A Nanobody Against a Phage Tail Assembly Protein

The surface covered by this nanobody combined a helical face of greasy side chains, an exposed strand beside it, and a lysine near the start of the chain. It belonged to a phage tail assembly protein from Candidatus Hamiltonella defensa, possibly a single domain of it. Every structure and outcome here was computed, and none was measured in an assay.

The target sequence was: MKSIALSKPIKVHNETISVLDIQEPTFDQVEKFGIPFSYSERGDMRLDTRSALAYLPELAGIPRSSAQQLALHDVFVASMTLVGFF

The starting nanobody was: QVQLVESGGGLVQPGGSLRLSCAASGSFNLVYLMGWYRQAPGEQRESVASMNILGDAKYADSVKGRFTISRDNAKNTVALQMNSLKPEDTAVYYCHADALTGVILRRYWGQGTQVTVSS

A model of the two together, with the target as the first chain:
Amino acid sequence: MKSIALSKPIKVHNETISVLDIQEPTFDQVEKFGIPFSYSERGDMRLDTRSALAYLPELAGIPRSSAQQLALHDVFVASMTLVGFF
Amino acid sequence: QVQLVESGGGLVQPGGSLRLSCAASGSFNLVYLMGWYRQAPGEQRESVASMNILGDAKYADSVKGRFTISRDNAKNTVALQMNSLKPEDTAVYYCHADALTGVILRRYWGQGTQVTVSS
Repeated sequence: MKSIALSKPIKVHNETISVLDIQEPTFDQVEKFGIPFSYSERGDMRLDTRSALAYLPELAGIPRSSAQQLALHDVFVASMTLVGFF
Repeated sequence: QVQLVESGGGLVQPGGSLRLSCAASGSFNLVYLMGWYRQAPGEQRESVASMNILGDAKYADSVKGRFTISRDNAKNTVALQMNSLKPEDTAVYYCHADALTGVILRRYWGQGTQVTVSS
């Protein structure tokens, strides 16, 4: 589990949260959502945003509607945190 | 592009201290990882310490307990406090920053600063 301090709070149900706790993906989640990155020919990492965004609600234990409130900066931080589990 | 400016190197006696600093500037969405590598003459460049945007630090075994990495995410700066310096710490120290531009994460390097630990 990794905790992310959000640059902008989000609403989850009737609570406002400023910290997002992201769990490690399970085997079933990896099967469902795939690997959220690839490498270029030069070896640079490329983020797969479609895959990464699919993981986030489940790994953070929040509704998709709450995840949609995330500031773009926080989305990138969360996505890179997810990559770090692999 | 991303540019890194390093400072703080120099000559110090064994047991002494130095503080290196590095600032990243340029065009990027996020600087995910910042850290320091070093290269002694005739050796390959090796990782010394790094810190991700969450504040998680990693250290080479040879520097644990003596070096402390710190980071200011708002300014995109990283610093390395080097205490209890030994002659084997003598090297060119290179700052690096792994920055996300769009969906591409790429590592950028500073020009290096010399650290010399000698009597």

Numbering runs sequentially along each chain, without an antibody scheme. The binder's CDR1 and CDR2 lay against the target's helical Phe76, Val77 and Met80, and CDR2 also reached its Lys2. CDR3 ran along the target's strand from Asp44 to Leu47. Each design was built from and compared with the best so far, the reference.

Applied to the starting reference, Y32G+V103M+I104D+R106D strongly disfavored predicted binding. No reliable pose emerged. Glycine removed the binder's ring from target Met80, and aspartates replaced both residues touching target Asp44, one of them its salt-bridge partner. Lost packing and charge repulsion were plausible causes, but could not be separated.

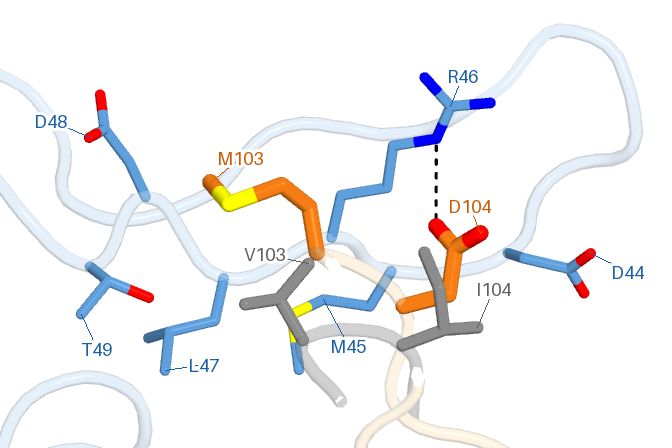
V103M and I104D are shown by target Asp44 to Thr49, with old side chains gray, new ones orange and target residues blue. Dashes in these pictures mark polar contacts in a single prediction; the description keeps to bonds found in a majority of the models.

L30I was predicted to make binding much weaker. The binder's Leu30, in CDR1, had rested on target Phe76 and Val77, whereas the isoleucine design could not be placed with confidence. Isoleucine is equally greasy but branches nearer the backbone, so shape probably mattered.

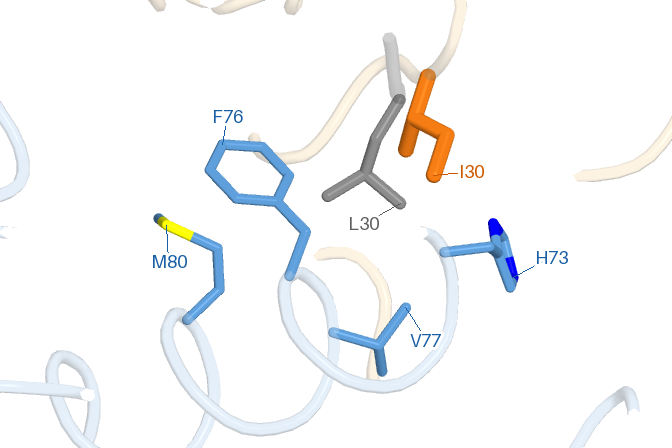
L30I is shown with target His73, Phe76, Val77 and Met80.

Following I104W, the complex showed improved predicted binding. In CDR3, isoleucine had touched target Asp44 and Arg46; tryptophan kept both and added Ser40 and Met45. Its broad ring presumably covered more of the strand. Elsewhere, binder Leu30, Leu54 and Leu100 picked up target Met80, Lys2 and Leu47, respectively. This became the reference.

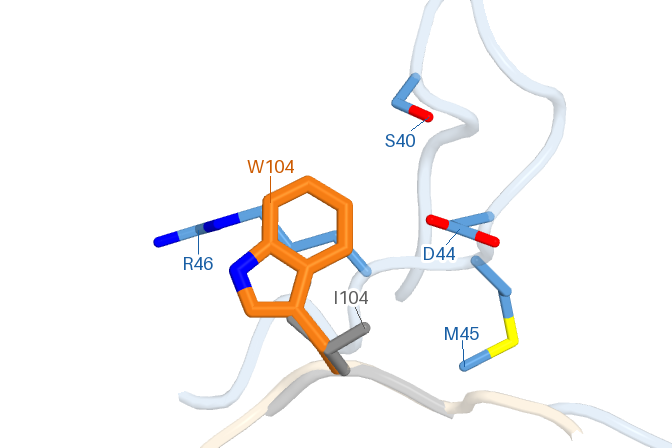
I104W is shown with target Ser40, Asp44, Met45 and Arg46.

Applied to that reference, L100I+G102N+W104F+L105I heavily disfavored computed binding. These CDR3 substitutions left no dependable pose. They shrank the new ring, reshaped the leucines lying on target Met80, and added a side chain where glycine had grazed target Phe76. No single one could be blamed.

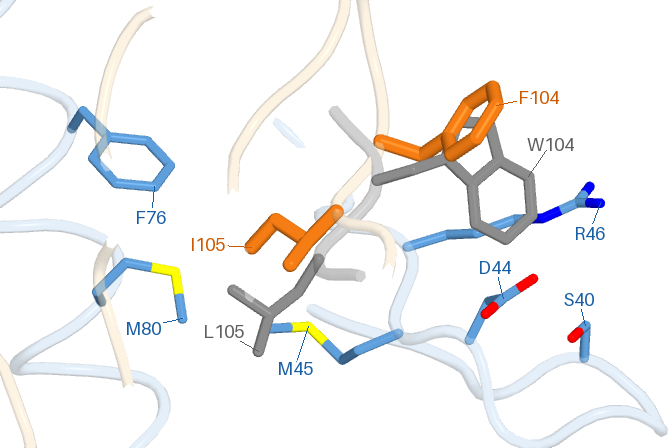
L105I and W104F are shown with target Ser40, Asp44, Met45, Arg46, Phe76 and Met80.

Y32K made modelled binding far weaker. The binder's Tyr32 had lain against target Met80, and with lysine the pose became uncertain. A flexible, charged chain was probably a poor replacement for a flat ring against methionine.

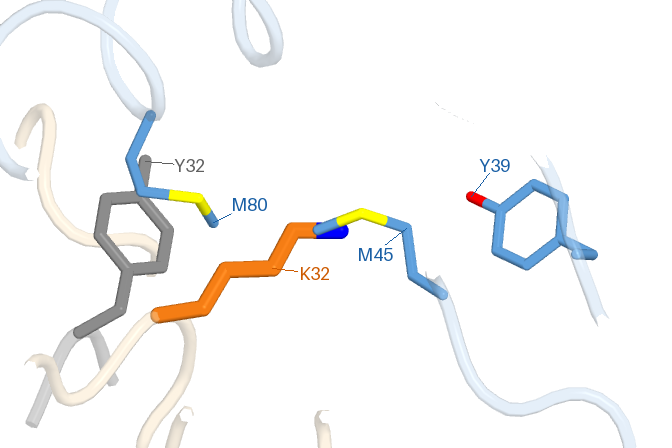
Y32K is shown with target Tyr39, Met45 and Met80.

Following Y32W, predicted binding improved. Tryptophan held on to target Met80 and also reached Thr81, suggesting that a larger aromatic face suited this helix. Binder Leu30 and Leu54 gave up their recently gained contacts, but the design still became the reference, now carrying both tryptophans.

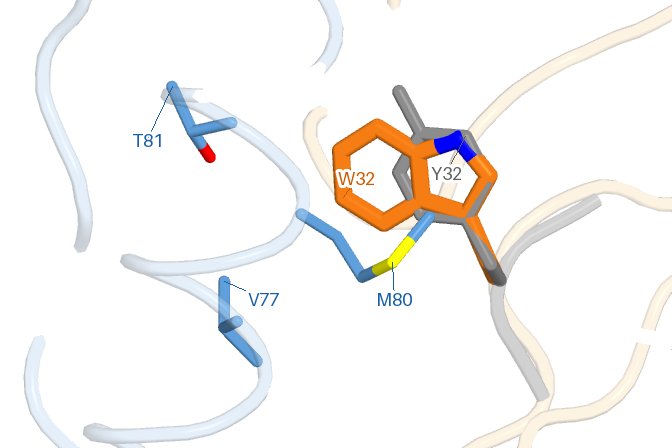
Y32W is shown with target Val77, Met80 and Thr81.

Applied to the new reference, L105P sharply disfavored predicted binding. The binder's Leu105 had touched target Met45 and Met80 while making a backbone hydrogen bond with Met45. Proline lacks an amide hydrogen and restricts the backbone, so it may have spoiled both strand pairing and packing. No credible pose remained.

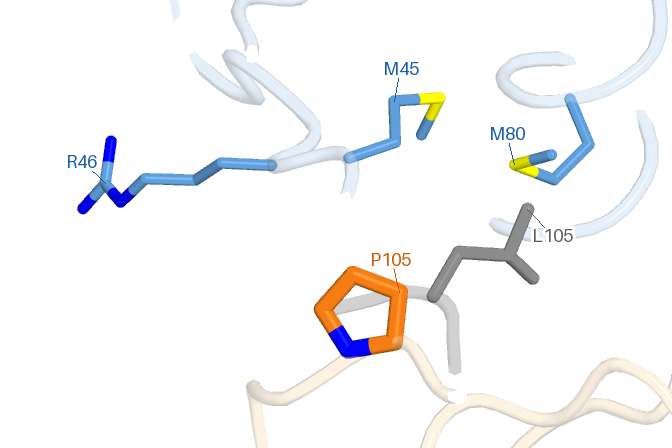
L105P, laid onto the earlier design's pose, is shown with target Met45, Arg46 and Met80.

N29A made computed binding little different. Alanine in CDR1 touched target Phe76 just as asparagine had, so the amide appeared dispensable. Packing between binder Val103 and target Leu47, and between binder Arg106 and target Asp44, dropped away. The reference stayed.

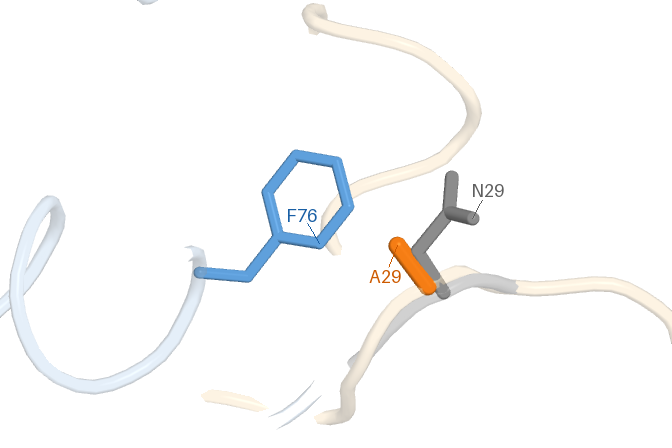
N29A is shown with target Phe76.

Following W32V+V103Y+W104R+R106Y, the complex showed severely impaired predicted binding. Its arrangement could no longer be trusted. Both tryptophans were gone, from helix and strand alike, and the new arginine took a position next to the target's Arg46. Lost aromatic surface and repulsion might each have contributed.

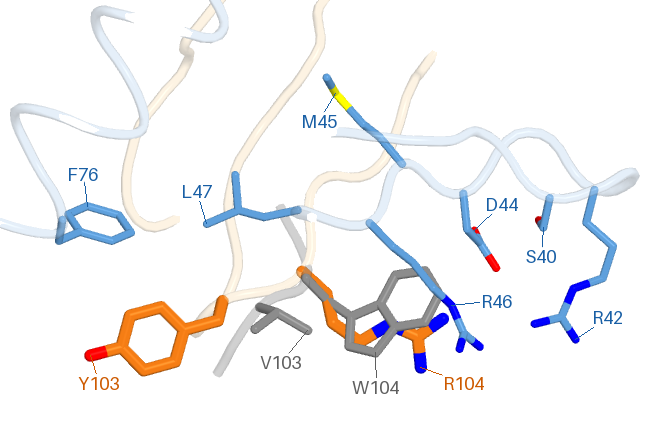
W104R and V103Y are shown with target Ser40, Arg42, Asp44 to Leu47, and Phe76.

Applied to the reference, L30R+D56Y+L105I+R106F greatly disfavored modelled binding. Again there was no reliable pose. A charge replaced the binder's leucine on target Phe76 and Val77, the leucine on Met45 changed shape, and the side chains pairing with target Lys2 and Asp44 lost their charges. Their individual effects were unresolved.

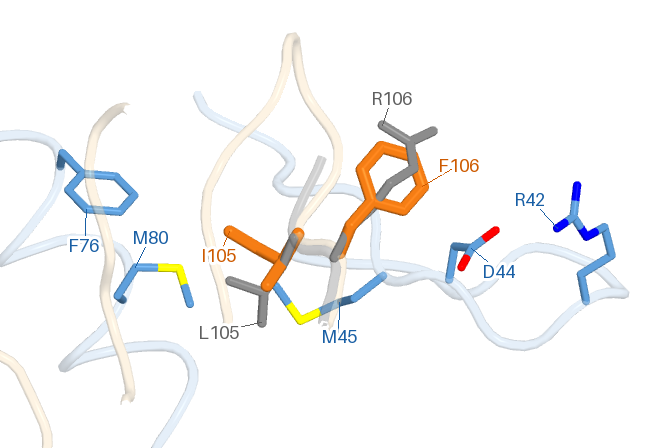
L105I and R106F are shown with target Arg42, Asp44, Met45, Phe76 and Met80.

W32T was predicted to weaken binding greatly. Tryptophan had spanned target Met80 and Thr81, and threonine gave no convincing placement. This small, polar side chain probably could not cover the same stretch of helix.

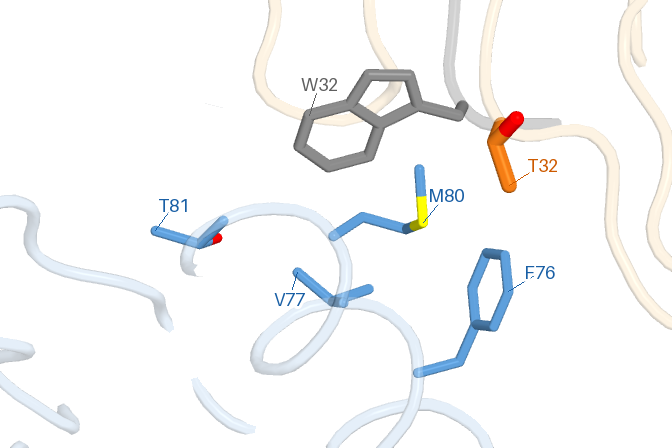
W32T is shown with target Phe76, Val77, Met80 and Thr81.

Following D56Q, the complex showed impaired predicted binding. The binder's Asp56, in CDR2, had formed a salt bridge with target Lys2, which glutamine only brushed. Glutamine is polar but neutral, which pointed to the negative charge as the useful feature.

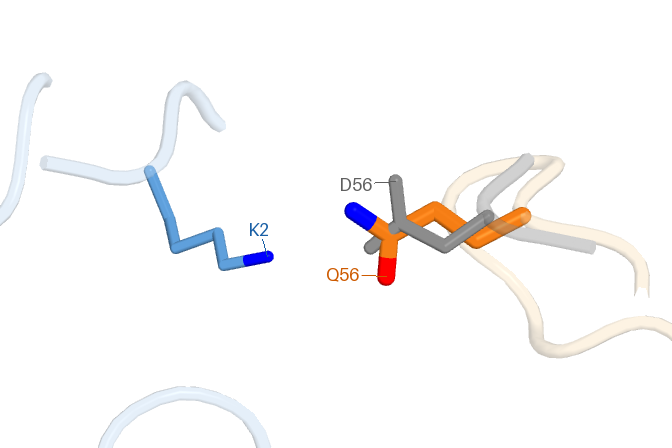
D56Q is shown with target Lys2.

Applied to the reference, W32L strongly disfavored predicted binding. The ring on target Met80 and Thr81 gave way to an aliphatic chain, and confidence in the pose was lost. Being hydrophobic was apparently not enough at this binder position, where only tyrosine and tryptophan had supported a clear complex.

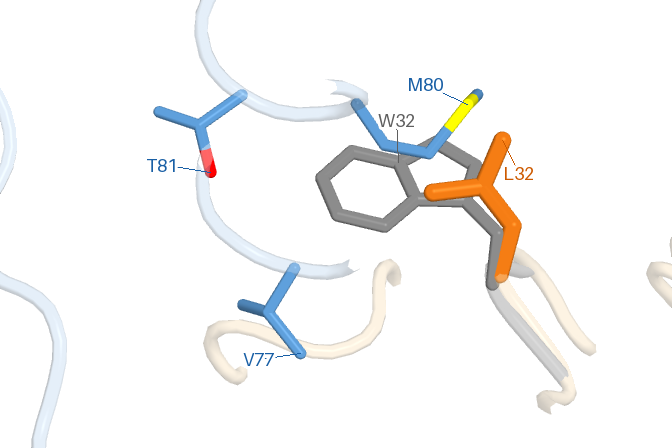
W32L, laid onto the earlier design's pose, is shown with target Val77, Met80 and Thr81.

L100I left computed binding about the same. Isoleucine sat on target Phe76 and Met80 as leucine had, although binder Val103 lost its packing against target Leu47. The exchange that had been so costly at binder position 30 was tolerated here, and the contacts did not explain the difference. The reference was kept.

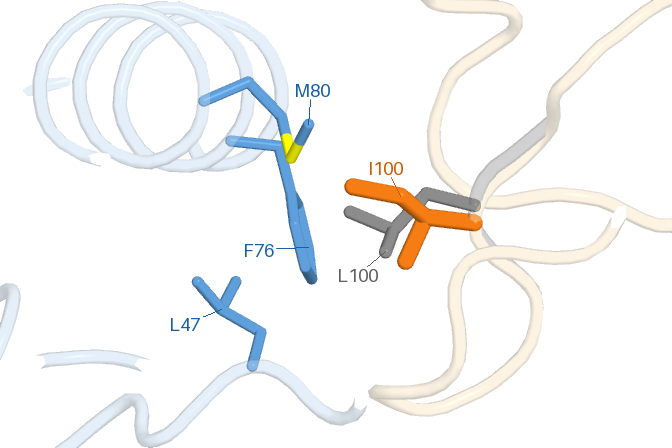
L100I is shown with target Leu47, Phe76 and Met80.

Following N29S+W32Y+T101I+W104I, modelled binding was impaired. Serine still touched target Phe76, and binder position 101 had no steady contact before or after. Reverting the tryptophans gave up their contacts with target Thr81, Ser40 and Met45, and binder Arg106 lost its packing on target Asp44. The reversions were the likeliest cause, given the earlier single substitutions.

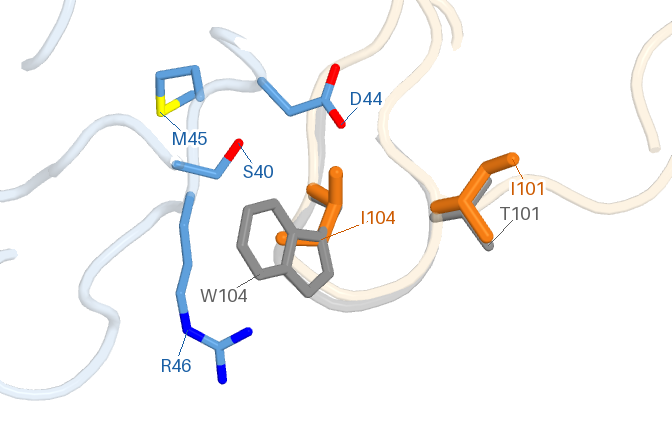
W104I and T101I are shown with target Ser40, Asp44, Met45 and Arg46.

Applied to the reference, N29A+I53V+D56E+R106Y favored predicted binding. Alanine and valine preserved the contacts with target Phe76 and Val77. The longer glutamate kept the salt bridge to target Lys2 and also packed against it. Tyrosine still lay on target Asp44, giving up a salt bridge but removing a positive charge near target Arg42. Binder Val103 lost its packing on target Leu47. N29A alone had been neutral, and the gain could not be assigned to any one substitution. All were carried forward.

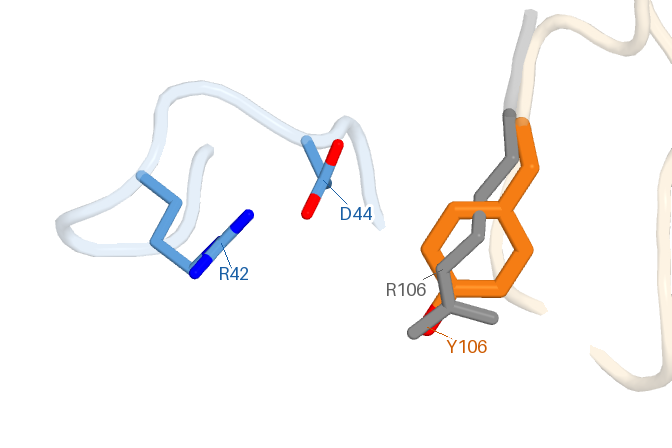
R106Y is shown with target Arg42 and Asp44.

That design, N29A+Y32W+I53V+D56E+I104W+R106Y relative to the start, was the best overall, with a confidently modelled interface and much stronger predicted binding than the original.

Its sequence was: QVQLVESGGGLVQPGGSLRLSCAASGSFALVWLMGWYRQAPGEQRESVASMNVLGEAKYADSVKGRFTISRDNAKNTVALQMNSLKPEDTAVYYCHADALTGVWLYRYWGQGTQVTVSS

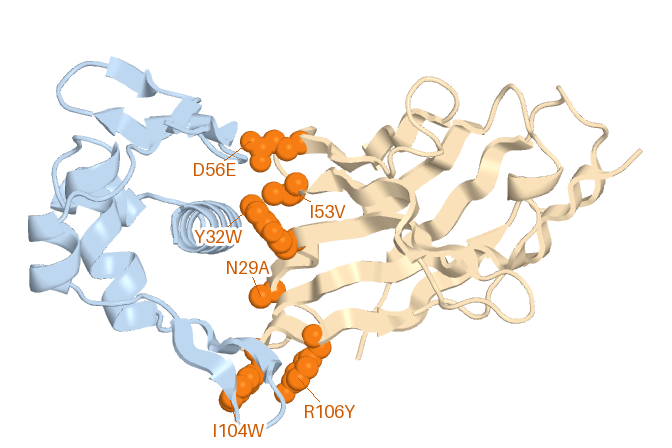
The final complex is shown with the target pale blue, the binder pale orange, and side chains that differ from the start as orange spheres.

On the target's helix, the predictions favored nonpolar cover of the proper shape. Binder position 32 wanted a large aromatic against Met80, preferably tryptophan, although its contact with Thr81 did not persist in the final model, where binder Leu54 touched target Thr81 and Ile4. Position 30 wanted leucine on Phe76 and Val77. Position 100 accepted leucine or isoleucine, and position 29 needed no more than alanine.

Along the target's strand, the predictions favored tryptophan at binder position 104 and leucine at 105, with backbone hydrogen bonds retained from Val103 to target Leu47 and from Leu105 to target Met45. Opposite target Lys2, they favored an acid at position 56, while the salt bridge from position 106 appeared dispensable in the final combination. They argued against non-aromatic residues at 32, isoleucine at 30, proline at 105, and removing the charge at 56.